Client: The target is a cyclic nucleotide-binding domain-containing protein from Pseudomonadota.

Target sequence: MRAPFLTTEILRDAPRQSFQAGDRVILCGQPTDRAYLVSKGSLINVSTRQVWKAGEVVSLTGFLALEEYIHDIEAVADTTTVLIQRSLFRMASDRENRMTWPLSVCLASAATAVIAS

Starting binder sequence: QNFFIRWIIKIFDDIFSEFEKFSKKQIDKLIEKIKEKIEKAAEENPENKEEIERLLEILIKKAKRLKKKL

The predicted pose of the binder on its target:
Amino acid sequence: MRAPFLTTEILRDAPRQSFQAGDRVILCGQPTDRAYLVSKGSLINVSTRQVWKAGEVVSLTGFLALEEYIHDIEAVADTTTVLIQRSLFRMASDRENRMTWPLSVCLASAATAVIAS
Amino acid sequence: QNFFIRWIIKIFDDIFSEFEKFSKKQIDKLIEKIKEKIEKAAEENPENKEEIERLLEILIKKAKRLKKKL
């Protein structure tokens, strides 16, 4: 399922990065100050083997709940991502419904708290 | 249309994909935390209260189904 509020208009000026197959895209310990939206290609969580394809936000639960990513993410094929600052992500999600951001963070945070206990 | 609800349900589904293994006890704790937080959100946002309460019902049902599969 895509993030419908992350439209081409909202993302017009967001930076892009390109990766070759095998490149590490996100490293464990990297700050969650930016989300990664796959625009072309695919990425994989090295340890869980979860895959993200075009239109998907990588490690979304970690981005929402944590100060740092906790998994290494690698490109499976030649891949392009859109980098989305946290403030832009929040602004875009709140345009749809002002509860979108707080409930998203609430769920992700509840899950991390349960796992940590 | 129901993008808000669909998006929150997607977050819920992604939780189990990203953090992997929840025990039945952990799912019960998650249900309790979700009820607490979402009921509070419904009270603080009367204009969205009915929609938030419908969302809570959906999430609890999904969590109970996952618990049965363990």
């Amino acid at each position: 399922m895509r993030a419908p509020f992350l439209t081409t208009e909202i993302l017009r000026d967001a930076p892009r990065q390109s990766f070759q197959a095998g490149d590490r895209v996100i490293l464990c310990g990297q700050p969650t100050d930016r989300a990664y939206l796959v625009s072309k290609g695919s990425l994989i969580n090295v340890s869980t083997r979860q895959v993200w394809k075009a239109g998907e936000v990588v490690s979304l639960t970690g981005f929402l709940a944590l100060e740092e990513y906790i998994h290494d993410i690698e490109a499976v094929a030649d891949t392009t991502t859109v980098l989305i600052q946290r403030s832009l992500f929040r602004m875009a999600s709140d345009r749809e419904n002002r509860m979108t951001w707080p409930l998203s963070v609430c769920l992700a945070s509840a899950a991390t708290a349960v796992i940590a206990s | 249309q129901n993008f808000f609800i669909r998006w929150i349900i997607k977050i819920f589904d992604d939780i189990f994909s990203e953090f992997e293994k929840f025990s039945k006890k952990q799912i019960d704790k998650l249900i309790e935390k979700i009820k607490e937080k979402i009921e509070k959100a419904a009270e603080e946002n009367p204009e969205n209260k009915e929609e938030i309460e419908r969302l809570l019902e959906i999430l609890i049902k999904k969590a109970k189904r996952l618990k049965k599969k363990l």

Consultant: All structures and binding effects here are computed predictions, so experiments could show something different.

Client: The first round makes p.Ile8Gln in the binder's first helix. What happens?

Consultant: Ile8 packs against the target's Leu103 and Ser104. Predicted affinity increases, and this design becomes the reference. Gln8 keeps the Leu103 contact while hydrogen bonding to the Ser104 side chain and the backbone of Thr100 and Ser104. Its amide probably satisfies polar groups that isoleucine can only cover.

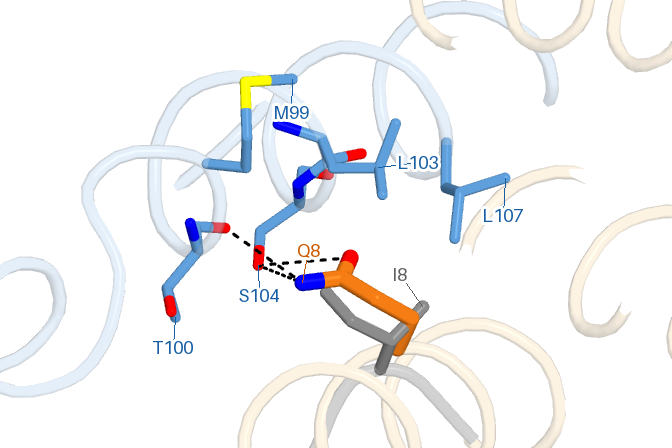
The p.Ile8Gln site near target Thr100, Leu103 and Ser104, with the old side chain gray, the new one orange and target residues blue. Throughout, dashed lines are the polar contacts of just the one model drawn; the discussion ignores those that don't recur across predictions.

Client: What about p.Trp7Tyr together with p.Gln26Arg?

Consultant: Trp7, in the first helix, touches target Met1, Ala3, Phe5, Leu60 and Thr100 and hydrogen bonds to Ser104. Gln26, in the second, rests on target Val114. The pair is expected to reduce affinity sharply, so the reference stays. Tyr7 keeps the packing but loses the hydrogen bond, while Arg26 adds one to the target's Ile115 backbone. This round cannot separate their effects.

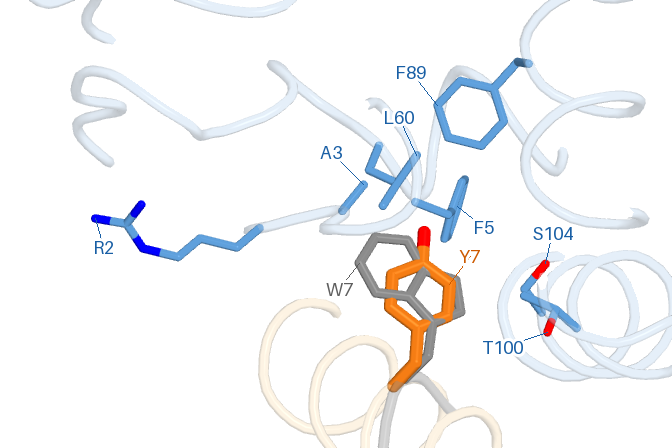
The p.Trp7Tyr site with target Phe5, Leu60, Thr100 and Ser104.

Client: How does the binder fare with p.Glu18Gln and p.Leu30Glu?

Consultant: Glu18, in the first helix, hydrogen bonds to the target's Thr61 side chain and the backbone from Leu60 to Gly62. Leu30, in the second, lies against target Ala110, Ala111 and Val114. Predicted affinity decreases greatly, and neither mutation is kept. Both new residues only graze the target. Losing the carboxylate's hydrogen bonds could be costly, as could putting a charge against a nonpolar patch.

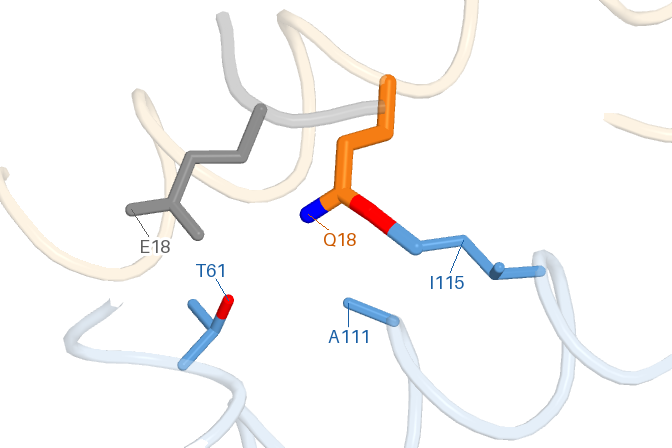
The p.Glu18Gln site near target Thr61 and Ile115, with the old binder laid onto the new pose.

Client: And p.Leu55Tyr, in the third helix?

Consultant: Leu55 makes only glancing contact with target Leu103. A large decrease in predicted affinity rules this mutation out. Tyr55 does pack against Leu103, but the binder's Phe3 and Ile11 lose contact with target Phe5 and Leu60, respectively. The larger ring may disturb how the helices sit, although the contacts don't explain so large a loss.

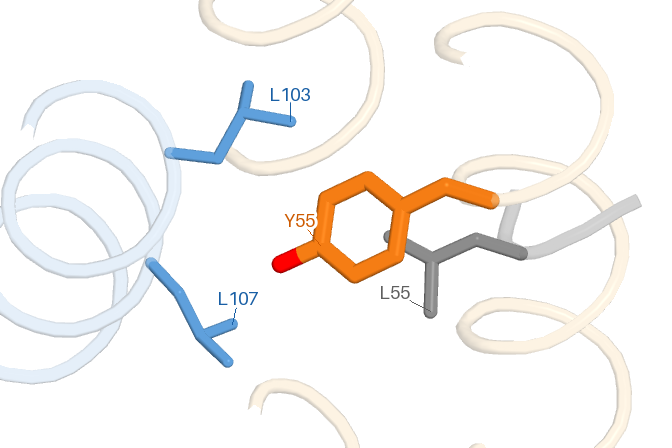
The p.Leu55Tyr site with target Leu103 and Leu107.

Client: What does p.Phe22Gly do?

Consultant: Phe22, in the loop after the first helix, covers target Val114 and Ile115. The mutation is expected to reduce affinity and is dropped. Gly22 makes no lasting contact, and the binder's Glu18 loses its bond to the target's Thr61 backbone. Removing the ring probably uncovers nonpolar surface and loosens the loop.

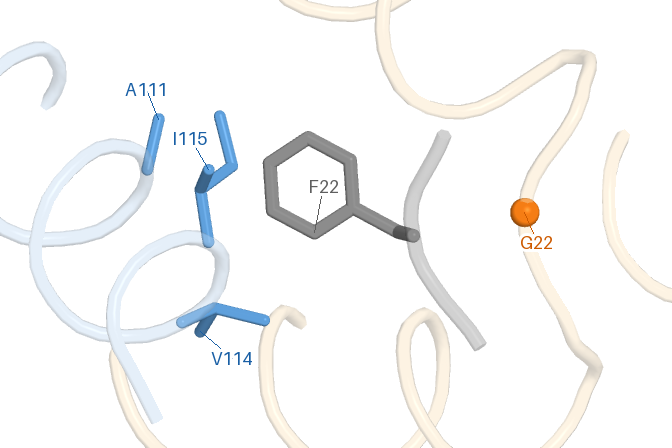
The p.Phe22Gly site with target Val114 and Ile115.

Client: Suppose p.Trp7Tyr is made alone?

Consultant: The reference's Trp7 has its contacts around target Phe5, Leu60 and Thr100, plus the bond to Ser104. Predicted affinity is essentially unchanged, so Trp7 stays. Tyrosine again preserves the packing without that bond, suggesting that an aromatic ring is enough in this pose. The earlier loss therefore points to Arg26, alone or in combination with Tyr7.

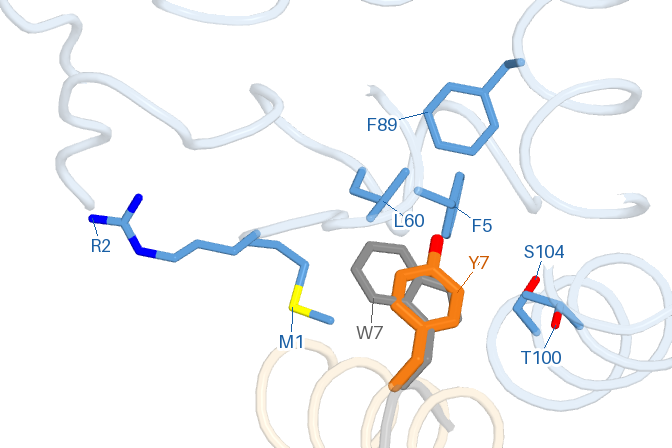
The p.Trp7Tyr site with target Met1, Phe5, Leu60 and Ser104.

Client: How about p.Asn48Ile, in the loop before the third helix?

Consultant: Asn48 hydrogen bonds to target Asn97. Predicted affinity holds about level, and the reference stands. Ile48 packs against target Met99 instead, so a polar contact seems to be traded for a nonpolar one of similar worth.

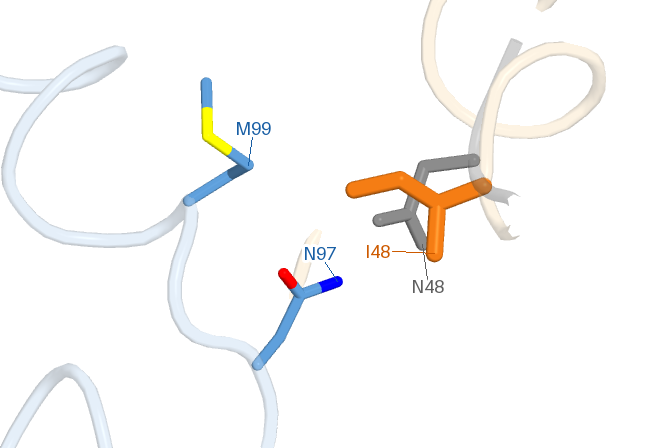
The p.Asn48Ile site with target Asn97 and Met99.

Client: What comes of p.Phe3His with p.Gln8Tyr?

Consultant: Phe3, in the binder's opening loop, contacts target Pro4, Phe5 and Glu96, and Gln8 bonds to target Thr100 and Ser104. Together the mutations are expected to reduce affinity greatly, and both are discarded. His3 only brushes Pro4. Tyr8 lies along target Thr100, Leu103, Ser104 and Leu107 without glutamine's hydrogen bonds. Either the lost packing or the lost bonds could be responsible.

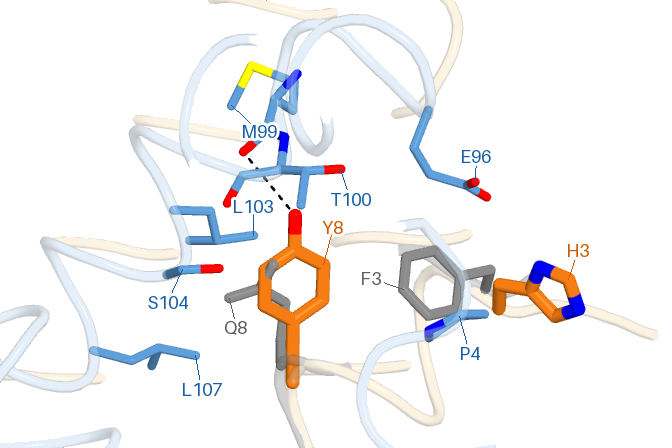
The p.Gln8Tyr and p.Phe3His sites with target Pro4, Glu96, Thr100 and Ser104.

Client: Does p.Glu20Leu, in the first helix, make a difference?

Consultant: Glu20 scarcely reaches target Thr48. There is no appreciable change in predicted affinity, so the mutation is not adopted. Leu20 packs against Thr48, but this contact is probably too peripheral to matter.

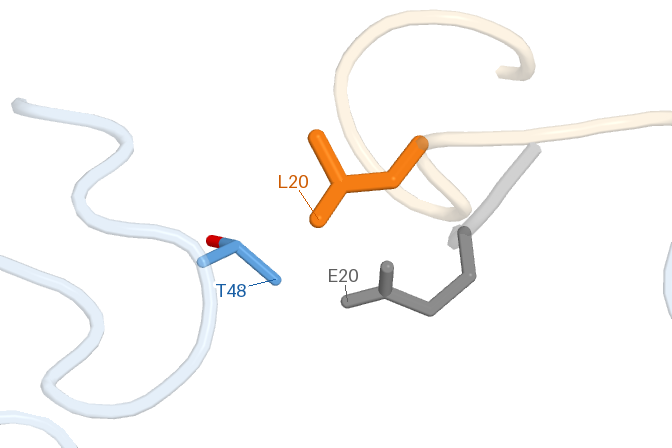
The p.Glu20Leu site with target Thr48.

Client: And p.Lys37Phe, in the second helix?

Consultant: Lys37 leans on target Cys106. Predicted affinity stays much the same, as does the reference. Phe37 spreads over target Cys106, Ser109 and Ala110, but the binder shifts and its Phe3 loses target Pro4, Phe5 and Glu96. The gains and losses may cancel.

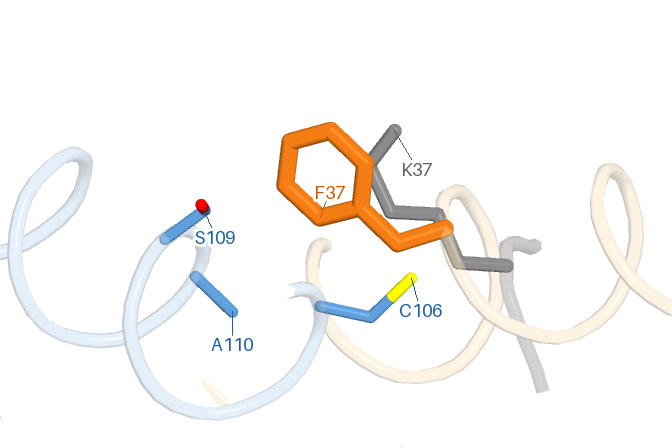
The p.Lys37Phe site with target Cys106, Ser109 and Ala110.

Client: What if p.Phe3Ala is paired with p.Gln8Phe?

Consultant: Phe3 sits against target Pro4, Phe5 and Glu96, while Gln8 bonds to target Thr100 and Ser104. Predicted affinity decreases, and the pair is set aside. Ala3 has no stable contact, and Phe8 packs against target Thr100, Leu103 and Ser104 without hydrogen bonding. This echoes the histidine and tyrosine pair, but again neither position is isolated.

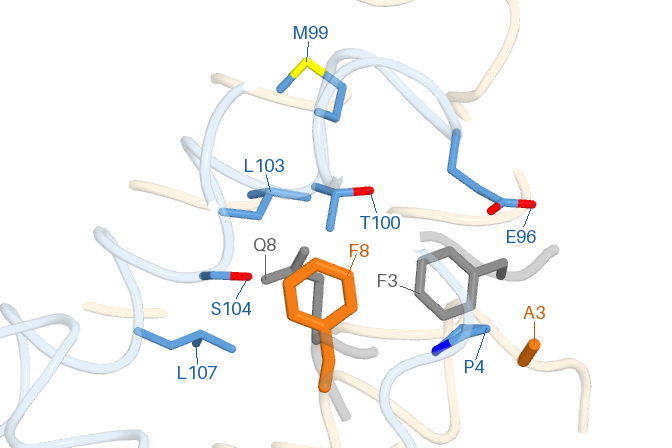
The p.Gln8Phe and p.Phe3Ala sites with target Pro4, Glu96, Thr100 and Ser104.

Client: How does p.Ile15Trp turn out?

Consultant: Ile15, in the first helix, meets target Leu107 and Ala111. This mutation is expected to reduce affinity substantially, so isoleucine stays. Trp15 keeps Ala111 but swaps Leu107 for target Thr61, while the binder's Glu18 and Phe19 lose contacts with Thr61. The indole is probably too bulky and displaces its neighbors.

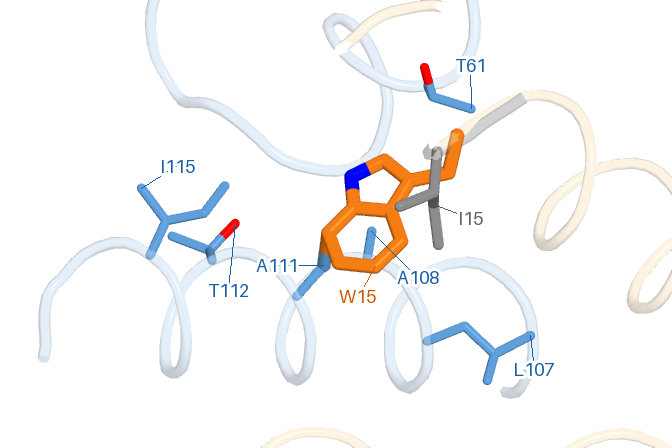
The p.Ile15Trp site with target Thr61, Leu107 and Ala111.

Client: What about p.Phe4Glu with p.Asn48Asp?

Consultant: Phe4, in the opening loop, packs against target Asn97, Met99, Thr100 and Leu103, and Asn48 bonds to Asn97. The combination is expected to enhance affinity and becomes the reference. The pose shifts: Glu4 touches target Glu96, and Asp48 forms a salt bridge with target Arg98 while contacting Met99. The binder's Trp7 now reaches target Phe89, Ala92 and Ser93. Both the charge pairing and the reseated tryptophan could help, so neither mutation gets sole credit.

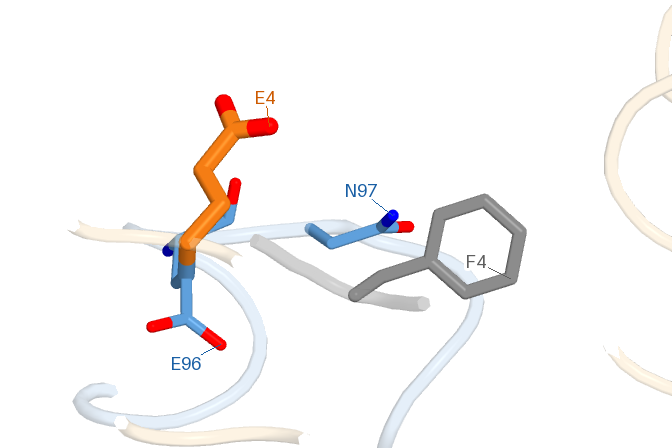
The p.Phe4Glu site near target Glu96 and Asn97, with the old binder laid onto the new pose.

Client: What is the effect of p.Phe19Tyr, in the first helix?

Consultant: Phe19 now rests on target Leu107 and Ala111. Predicted affinity decreases steeply, and the reference is retained. Tyr19 hydrogen bonds to target Thr112 and touches Ile115, but the binder moves and its Trp7 loses target Phe89, Ala92 and Ser93. In this background, accommodating the hydroxyl may cost packing elsewhere.

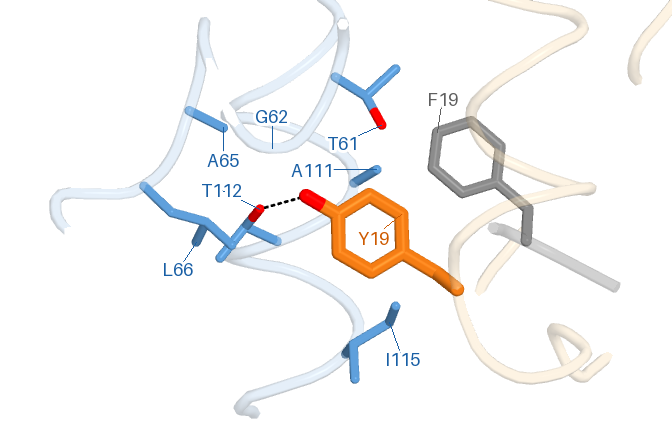
The p.Phe19Tyr site near target Ala111, Thr112 and Ile115, with the old binder laid onto the new pose.

Client: And p.Glu4Leu?

Consultant: Glu4 lies against the target's Glu96. Here predicted affinity increases, making this the reference. Leu4 hardly touches Glu96, while the binder's Trp7 trades its bond to target Ser93 for bonds to Thr8 and the Pro4 backbone. Since leucine adds almost no contact, the benefit may come from removing repulsion between neighboring carboxylates.

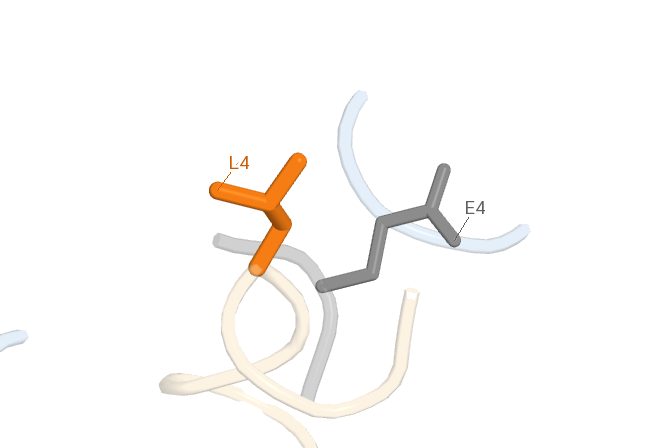
The p.Glu4Leu site, with the old binder laid onto the new pose and no target residue close enough to draw.

Client: How do p.Ile11Leu and p.Ile34Leu fare together?

Consultant: Ile11, in the first helix, packs against target Phe5, Leu60 and Phe89, and Ile34, in the second, against target Leu107. The pair is expected to reduce affinity and is not kept. The leucines retain those contacts, and Leu11 adds target Ser104, but the binder's Trp7 loses its bonds to target Pro4 and Thr8. Different branching at either position may subtly alter the fit.

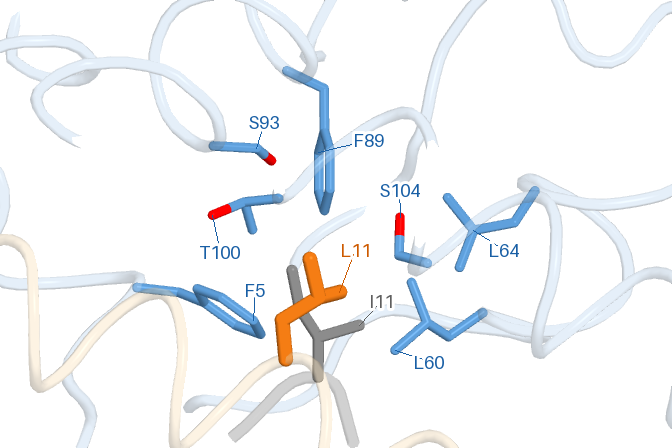
The p.Ile11Leu site with target Phe5, Leu60, Phe89 and Ser104.

Client: What about p.Ser17Glu with p.Phe19Tyr, both in the first helix?

Consultant: Ser17 has no consistent partner, and Phe19 contacts target Leu107 and Ala111. Predicted affinity barely moves, so the reference remains. Glu17 skims target Gln50. In a shifted pose, Tyr19 again bonds to target Thr112 and packs against Thr61, Ala111 and Ile115. Tyrosine's cost apparently depends on context, with Glu17, Leu4 or both perhaps offsetting it.

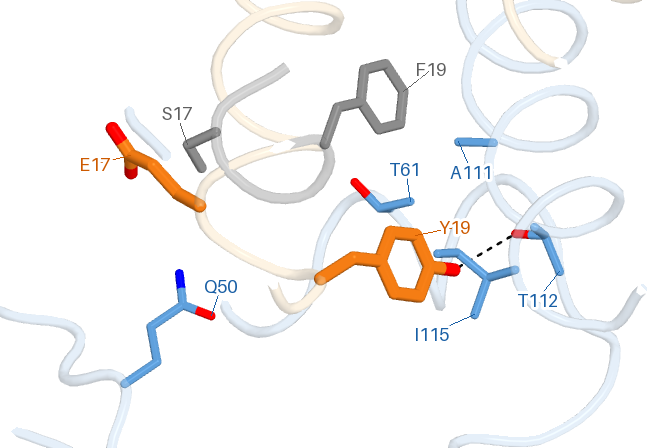
The p.Phe19Tyr and p.Ser17Glu sites near target Gln50, Thr61 and Thr112, with the old binder laid onto the new pose.

Client: Which design is best overall?

Consultant: The one carrying p.Phe4Leu, p.Ile8Gln and p.Asn48Asp relative to the start. Its predicted affinity is far higher, and its interface is modelled with confidence.

Final binder sequence: QNFLIRWQIKIFDDIFSEFEKFSKKQIDKLIEKIKEKIEKAAEENPEDKEEIERLLEILIKKAKRLKKKL

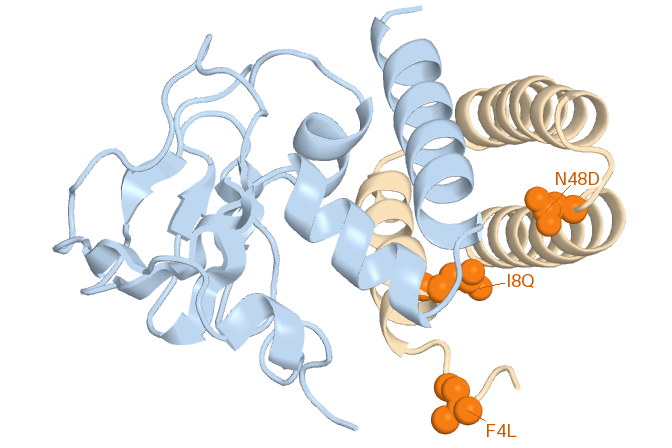
The final complex, with the target pale blue, the binder pale orange and side chains that differ from the start as orange spheres.

Client: So what does this target want from a binder?

Consultant: The predictions favor a closely fitted nonpolar surface with well-placed polar groups. The binder needs an aromatic ring at position 7 and suits isoleucine at 11, around target Phe5 and Phe89. Binder Ile15, Phe19, Phe22, Leu30 and Ile34 supply hydrophobic cover for the target helix from Leu107 to Ile115.

For polar contacts, the predictions favor binder Gln8 near target Thr100, Glu18 at target Thr61, and Asp48 opposite target Arg98, though only Gln8 is tested alone. At binder position 4, near target Glu96, they prefer leucine to glutamate.

They argue against bulky aromatics at binder positions 15 and 55 and glycine at 22. Arg26, Glu30 and aromatics at 8 are suspect, although they appear only in pairs, and Tyr19 brings no gain. Extra contact alone, as at positions 20 and 37, does not raise predicted affinity, so each mutation is best judged by how the whole interface responds.